# Design review: a minibinder for a LytTR family protein

The target was a LytTR family transcriptional regulator DNA-binding domain-containing protein from Eubacteriales.

Target sequence: MEKFAVKTKNKVYVVKFKDVVFFEKDLRKIIIHMKTGNIEFYGRFTELKPHLDERFLYCHRSYIINMDEIIVMGDGKIYVSSNDCIFFGRETYRKARKKFLRYLSKKFGKII

Starting binder, 71 residues: ERERTVYFTVGDYSIRLIKHNGRVFLQIAGSEERWDFESKKKELLEALRRNEPGVSESKRRKAIRDFLNDR

Structure prediction before any mutation:
């Protein structure tokens, strides 16, 4: 089962990829935005990335997005299943959209 | 009631617009402080203009407008 472990001061969490909506970098903390509730821990995206698979979109220093949880991408906007929305600048959005469409094409073959 | 958040990137910072119970707050990531959006709206729009002028700014303004008008 695709998952990783994160240690906080008080607990060790086993986090399934399917439960993650997106990661947010907030200064020294990483916030795991999950369908079931958020987890915060001290860490760097460089330490996190080796544990993640191809579903995760790396387009901004502050955000890693589970592409399986993207509902709509358009007009500079990424709307996710947690009812949250992330807006990127023009160049970041363009690169994110290209990667997302490539991911969708690989996963579904045909985009209608 | 559940909060709804729109995240914007402005330079090296992440900005949050948080809608809760019909009120809109602005928060800069890394800060616990929330400001009433209307009191900081001008500063946000200016920061967006400085960092991403043109088409990207236009889309951001529309997104803010749509968020404010959404129930």
């Amino acid at each position: 089962m695709e998952k990783f472990a994160v240690k906080t001061k008080n607990k060790v969490y086993v986090v399934k990829f399917k439960d993650v909506v997106f990661f947010e970098k907030d200064l020294r903390k990483i916030i795991i935005h999950m369908k079931t509730g958020n987890i915060e821990f001290y860490g760097r995206f460089t330490e996190l990335k080796p544990h993640l698979d191809e579903r995760f979109l790396y387009c901004h220093r502050s955000y890693i997005i589970n592409m399986d949880e993207i509902i709509v991408m358009g007009d500079g906007k990424i709307y996710v299943s947690s009812n949250d929305c992330i807006f990127f600048g023009r160049e970041t959005y363009r690169k994110a959209r290209k990667k997302f469409l490539r991911y969708l094409s690989k996963k579904f073959g045909k985009i209608i | 009631e559940r909060e709804r958040t729109v995240y914007f990137t402005v330079g090296d910072y992440s900005i949050r617009l948080i809608k809760h119970n019909g009120r809109v707050f602005l928060q800069i990531a890394g800060s616990e402080e929330r400001w009433d959006f209307e009191s900081k709206k001008k500063e946000l729009l200016e920061a967006l203009r400085r960092n991403e002028p043109g088409v990207s700014e236009s889309k951001r303004r529309k997104a803010i407008r749509d968020f404010l008008n959404d129930r």

Every structure described here, and every gain, loss or neutral effect, was estimated by computation rather than measured.

## 1. D36→N

In this binder, D36→N was predicted to leave binding about the same. The starting design had no reliable placement on the target, and once this loop residue went from an acid to a neutral amide, it made no lasting contact. The starting design remained the reference.

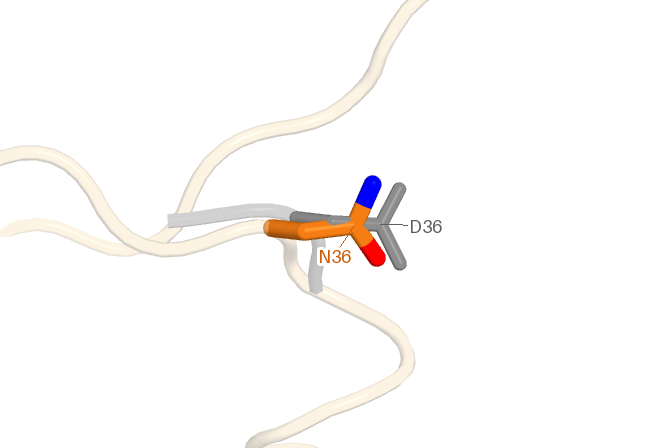
Binder mutation D36→N, with the old side chain gray and the new one orange; target residues, blue in these close-ups, were too distant to draw. Only one of the repeated predictions is pictured each time, with dashes for its possible hydrogen bonds; the text counts only contacts that most of the models share.

## 2. S14→N

For the S14→N variant, binding was expected to be stronger than the reference's. Where the starting design had lacked a clear binding mode, N14 on the binder's second strand hydrogen-bonded to target S62 and to the backbone of target K25. Asparagine reaches farther than serine, and its amide has separate donor and acceptor groups, which may have helped locate the strand on this polar patch. The variant became the reference.

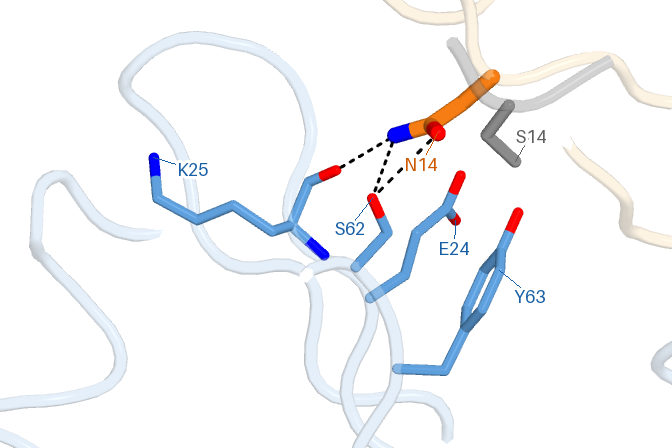
Binder mutation S14→N, with target E24, K25, S62 and Y63.

## 3. D66→G

In silico, D66→G had little effect on affinity for the target. Neither residue held a steady target contact from this position in the binder's second helix. Binder R60, on the same helix, stopped resting against target F87, at no evident overall cost. The mutation was not kept.

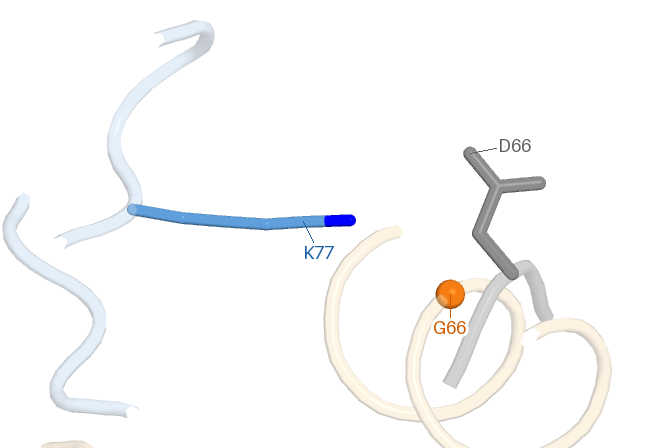
Binder mutation D66→G, with target K77.

## 4. R16→K

For R16→K, the computed verdict was neutral. On the binder's second strand, arginine's broad guanidinium group had formed salt bridges with target E24 and D26, whereas lysine kept only the bridge to E24. Binder Y7 also lost its packing against target E24.

In exchange, binder T9 gained a backbone hydrogen bond with target F87 and packing against target F88, and the backbone of binder D12 bonded to target R61. These gains and losses may have cancelled out. The reference kept R16.

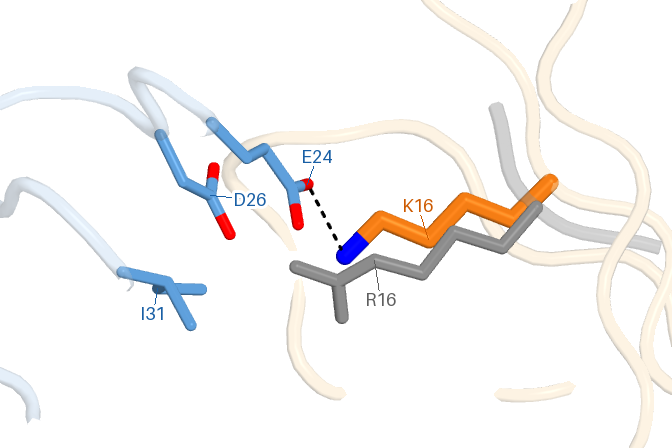
Binder mutation R16→K, with target E24, D26 and I31.

## 5. T9→P

T9→P was predicted to make the binder more potent at binding the target than the reference. In the binder's first strand, threonine had leaned only on target H60, while proline nestled against target H60, Y63 and F88. Proline's nonpolar ring sits well against aromatic side chains and restricts the backbone, and either property could have contributed. P9 was carried forward alongside N14.

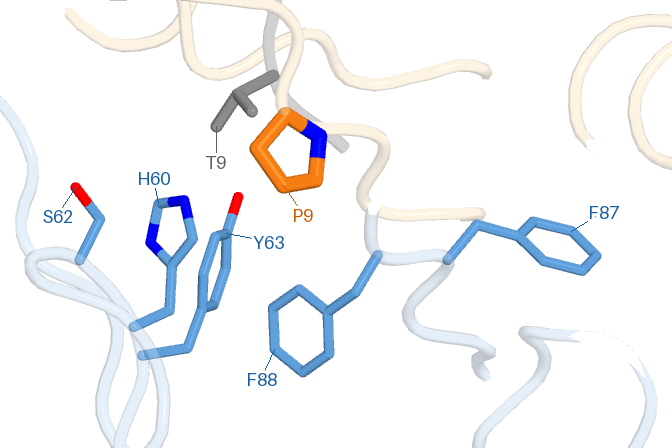
Binder mutation T9→P, with target H60, S62, Y63, F87 and F88.

## 6. N14→Y

In this binder, N14→Y sharply reduced predicted binding. Asparagine had linked the second strand to target S62 through a hydrogen bond, and with tyrosine the binder could no longer be placed with confidence. The bulky ring probably did not fit a site that had accommodated a compact amide. N14 stayed.

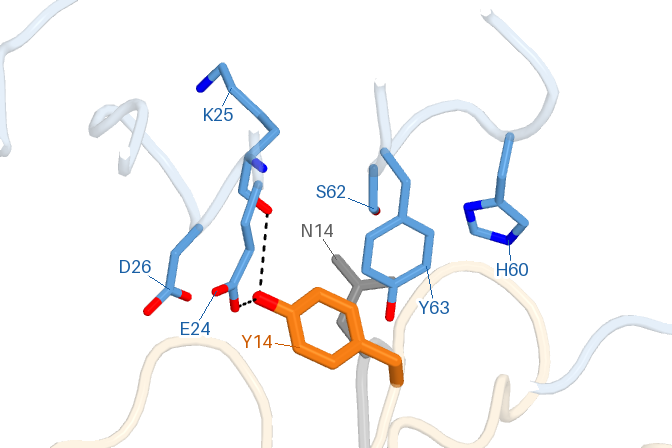
Binder mutation N14→Y, with target E24, K25, D26, H60, S62 and Y63.

## 7. R60→H

For the R60→H variant, binding was expected to be weaker than the reference's. From the binder's second helix, arginine had hydrogen-bonded to the backbone of target F87 and lain against target G89. Histidine gave up both interactions and simply packed against F87. Its rigid, polar ring may have been an awkward fit there, with no hydrogen bond to compensate. The reference was unchanged.

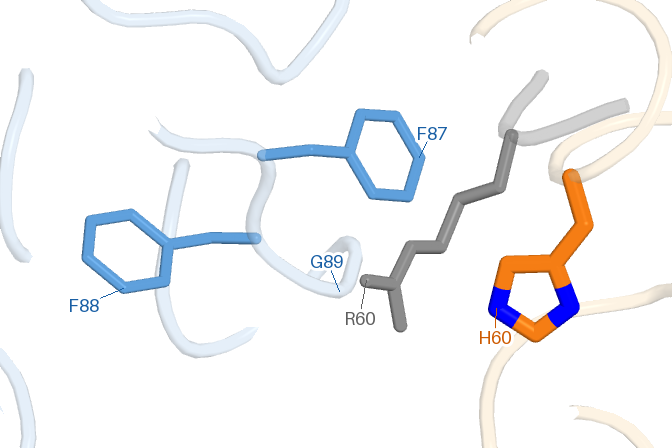
Binder mutation R60→H, with target F87, F88 and G89.

## 8. Y7→D

In silico, Y7→D greatly lowered affinity for the target. Y7, in the binder's first strand, had packed against target F22, E24, H33, Y63, D84 and I86, while its backbone paired with those of target C85 and F87. The aspartate variant had no dependable binding mode. Losing the ring and bringing a negative charge near target E24 and D84 were both plausible causes, and the mutation was dropped.

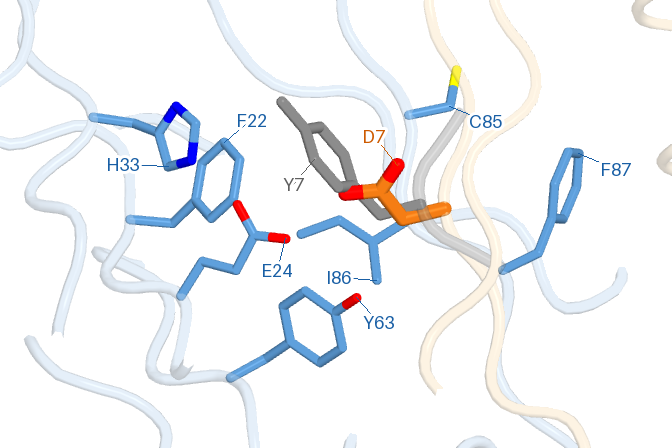
Binder mutation Y7→D, laid onto the earlier design's pose, with target F22, E24, H33, Y63, C85, I86 and F87.

## 9. G11→S

G11→S was evaluated, and the predicted verdict was a large loss. The backbone of this binder loop glycine had hydrogen-bonded to target R61, but with serine the binder's position became uncertain. Serine has the same backbone bonding groups, so that contact alone did not explain the result. The loop may have needed a conformation that only glycine adopts easily. G11 was retained.

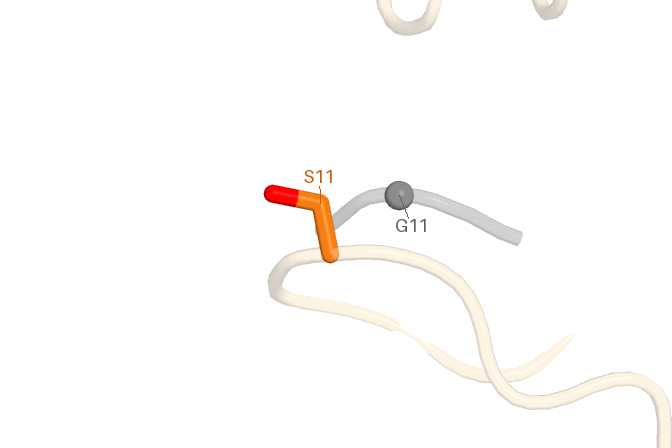
Binder mutation G11→S, with no target residue near enough to draw.

## 10. G30→Y

G30→Y left the modelled binder far less potent at binding the target than the reference. This loop position kept its backbone hydrogen bond to target D26, and the new ring added packing against target D26, I31 and E40. Binder D12 gained a backbone hydrogen bond with target L27, binder Y13 settled against the same leucine, and binder N14 switched its hydrogen bond from target S62 to E24.

The added contacts did not account for the loss, although the rearrangement suggested that the ring had pushed the binder into a less favorable position. The reference kept G30.

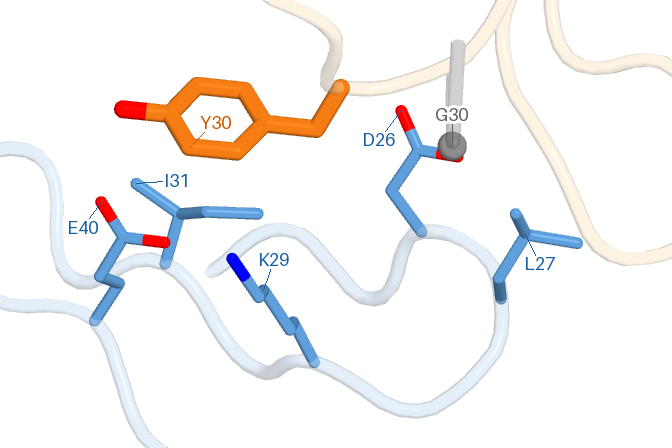
Binder mutation G30→Y, with target D26, L27, K29, I31 and E40.

## 11. V6→L

In this binder, V6→L boosted predicted binding. Both side chains lay against target C85 from the binder's first strand, and the only new contact was elsewhere, between binder A63 and target K77. The longer leucine may have filled the space beside C85 more fully or helped the binder's second helix settle. This variant became the reference.

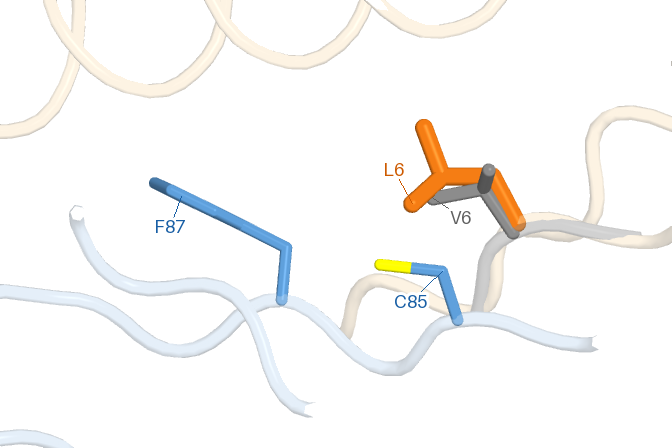
Binder mutation V6→L, with target C85 and F87.

## 12. Y7→R

With Y7→R, binding was expected to fall below the reference's. Arginine preserved the first strand's backbone pairing with target C85 and F87 and the packing against target F22, Y63 and I86. It formed salt bridges with target E24 and D84 but lost the contact with target H33.

Nearby, binder T5 moved a backbone hydrogen bond from target D84 to N83, binder P9 reached target I86, and binder N14 traded target S62 for E24. Complementary charge apparently could not make up for the aromatic ring and the arrangement it supported. Y7 stayed.

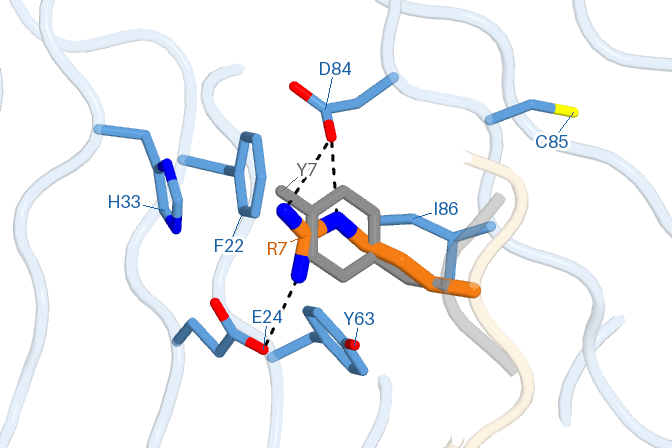
Binder mutation Y7→R, with target F22, E24, H33, Y63, D84, C85 and I86.

## 13. Y7→V

In silico, Y7→V caused a steep drop in affinity. Tyrosine's broad packing and backbone pairing gave way to a binder with no well-defined placement. Valine is hydrophobic and favors strands, so those properties seemed insufficient here. It was probably too short to span the surface around target F22, Y63 and I86, which arginine had still reached. The mutation was discarded.

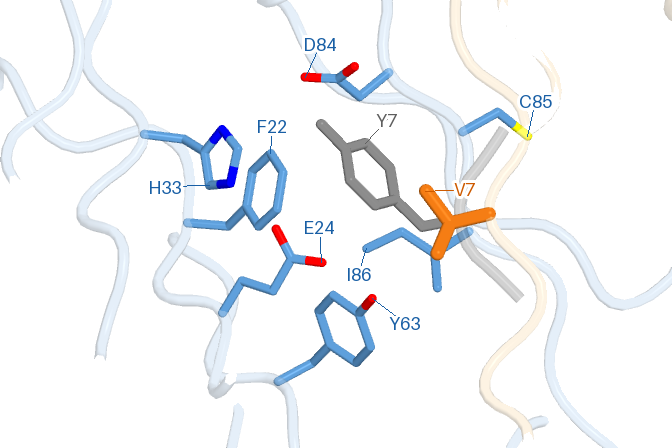
Binder mutation Y7→V, with target F22, E24, H33, Y63, D84, C85 and I86.

## 14. E3→W

For E3→W, the modelled verdict was no real change. In this loop near the binder's N-terminus, glutamate and tryptophan each only grazed target D84. The position seemed too peripheral for charge or size to matter, and the reference kept E3.

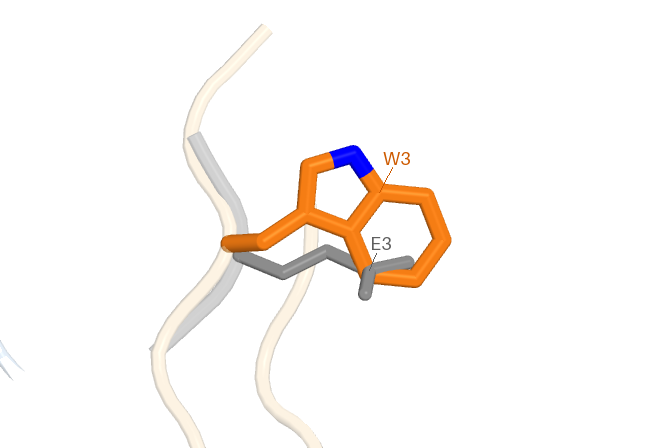
Binder mutation E3→W, with no target residue close enough to show.

## 15. L6→D

L6→D was predicted to render the binder much less potent at binding than the reference. Leucine had covered target C85, whereas the aspartate variant found no convincing position on the target. A carboxylate is costly to bury, and aspartate is a poor strand former, so it may have disrupted both the contact and the binder's first strand. L6 was retained.

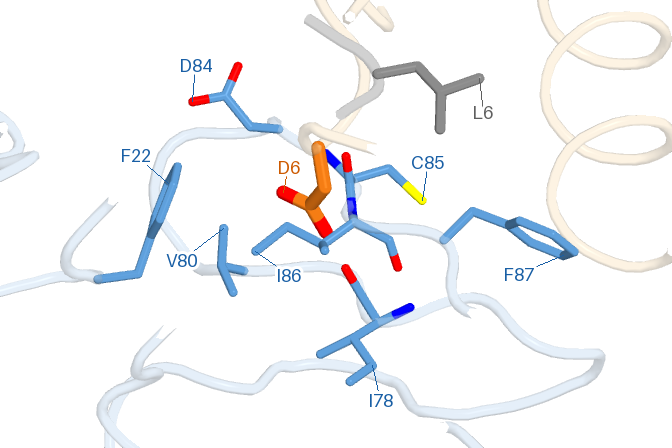
Binder mutation L6→D, laid onto the earlier design's pose, with target F22, I78, V80, D84, C85, I86 and F87.

## 16. R60→A

In this binder, R60→A improved computed binding. In the current reference, this arginine on the second helix only packed against target F87, without the hydrogen bond seen earlier, and alanine kept that packing. The contacts therefore did not explain the gain. A small, helix-favoring side chain may have sat against F87 more easily than arginine or histidine. A60 was carried forward.

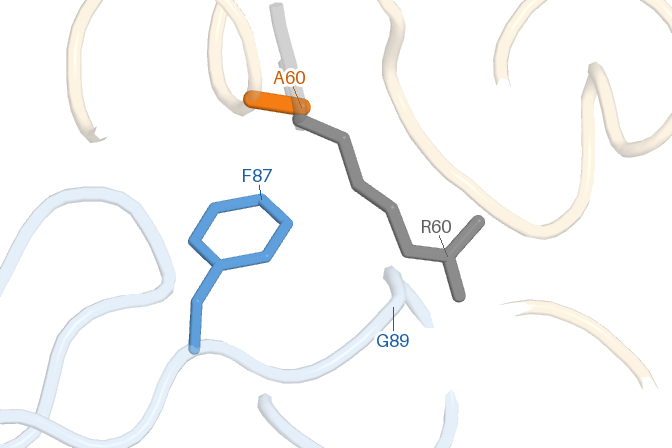
Binder mutation R60→A, with target F87 and G89.

## 17. N14→S

For the N14→S variant, which restored the starting residue, binding was expected to be far weaker than the reference's. Serine on the second strand hydrogen-bonded to target E24 and Y63 in place of S62. Binder P9 gained packing against target I86, the backbones of binder G11 and D12 bonded to target S62 and L27 respectively, and binder K62 no longer sat near the like charge of target K77.

Those changes looked helpful individually, so the loss suggested that the geometry set by asparagine mattered more. The reference kept N14.

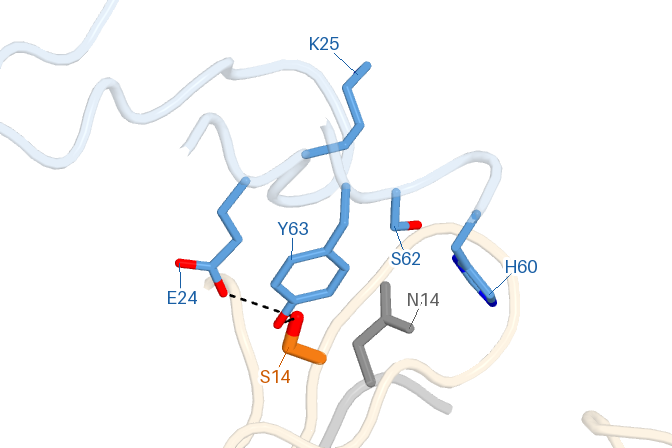
Binder mutation N14→S, with target E24, K25, H60, S62 and Y63.

## Final design

The best design combined S14→N, T9→P, V6→L and R60→A. It had a confidently modelled interface and was predicted to bind far better than the start.

Final sequence: ERERTLYFPVGDYNIRLIKHNGRVFLQIAGSEERWDFESKKKELLEALRRNEPGVSESKARKAIRDFLNDR

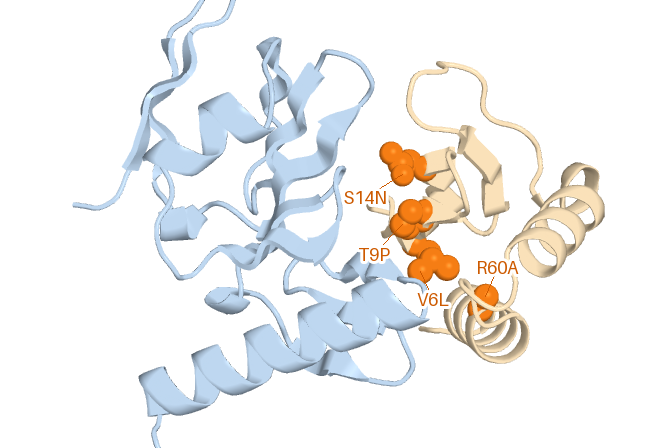
The whole final complex, with the target pale blue, the binder pale orange and the side chains that differ from the start as orange spheres.

## What the target wanted from a binder

The predictions favored a binder strand paired, backbone to backbone, with target C85 and F87. Along it, they preferred leucine at position 6 against target C85, tyrosine at 7 across the surface around target F22, H33, Y63 and I86, and proline at 9 against target H60, Y63 and F88.

On the binder's second strand, they favored polar side chains: asparagine at 14 to bond with target S62, and a basic residue at 16 facing the target's acidic E24 and D26, where arginine and lysine fared alike. On the second helix, alanine was preferred at 60, joining binder F8, K59 and A63 around target F87. Those neighbors were never mutated, nor were binder R4 and T5, which contacted target N83 to C85. Binder D66 ended in a salt bridge with target K77, but its only mutation came before that bridge appeared.

The predictions argued against aspartate at binder positions 6 and 7, short or charged replacements for Y7, serine or tyrosine at 14, and histidine at 60. They also favored keeping the binder's loop glycines at 11 and 30. Extra contacts were no guarantee of improvement: every variant that redirected binder position 14 from target S62 to E24 gained contacts elsewhere, yet was predicted to bind more weakly.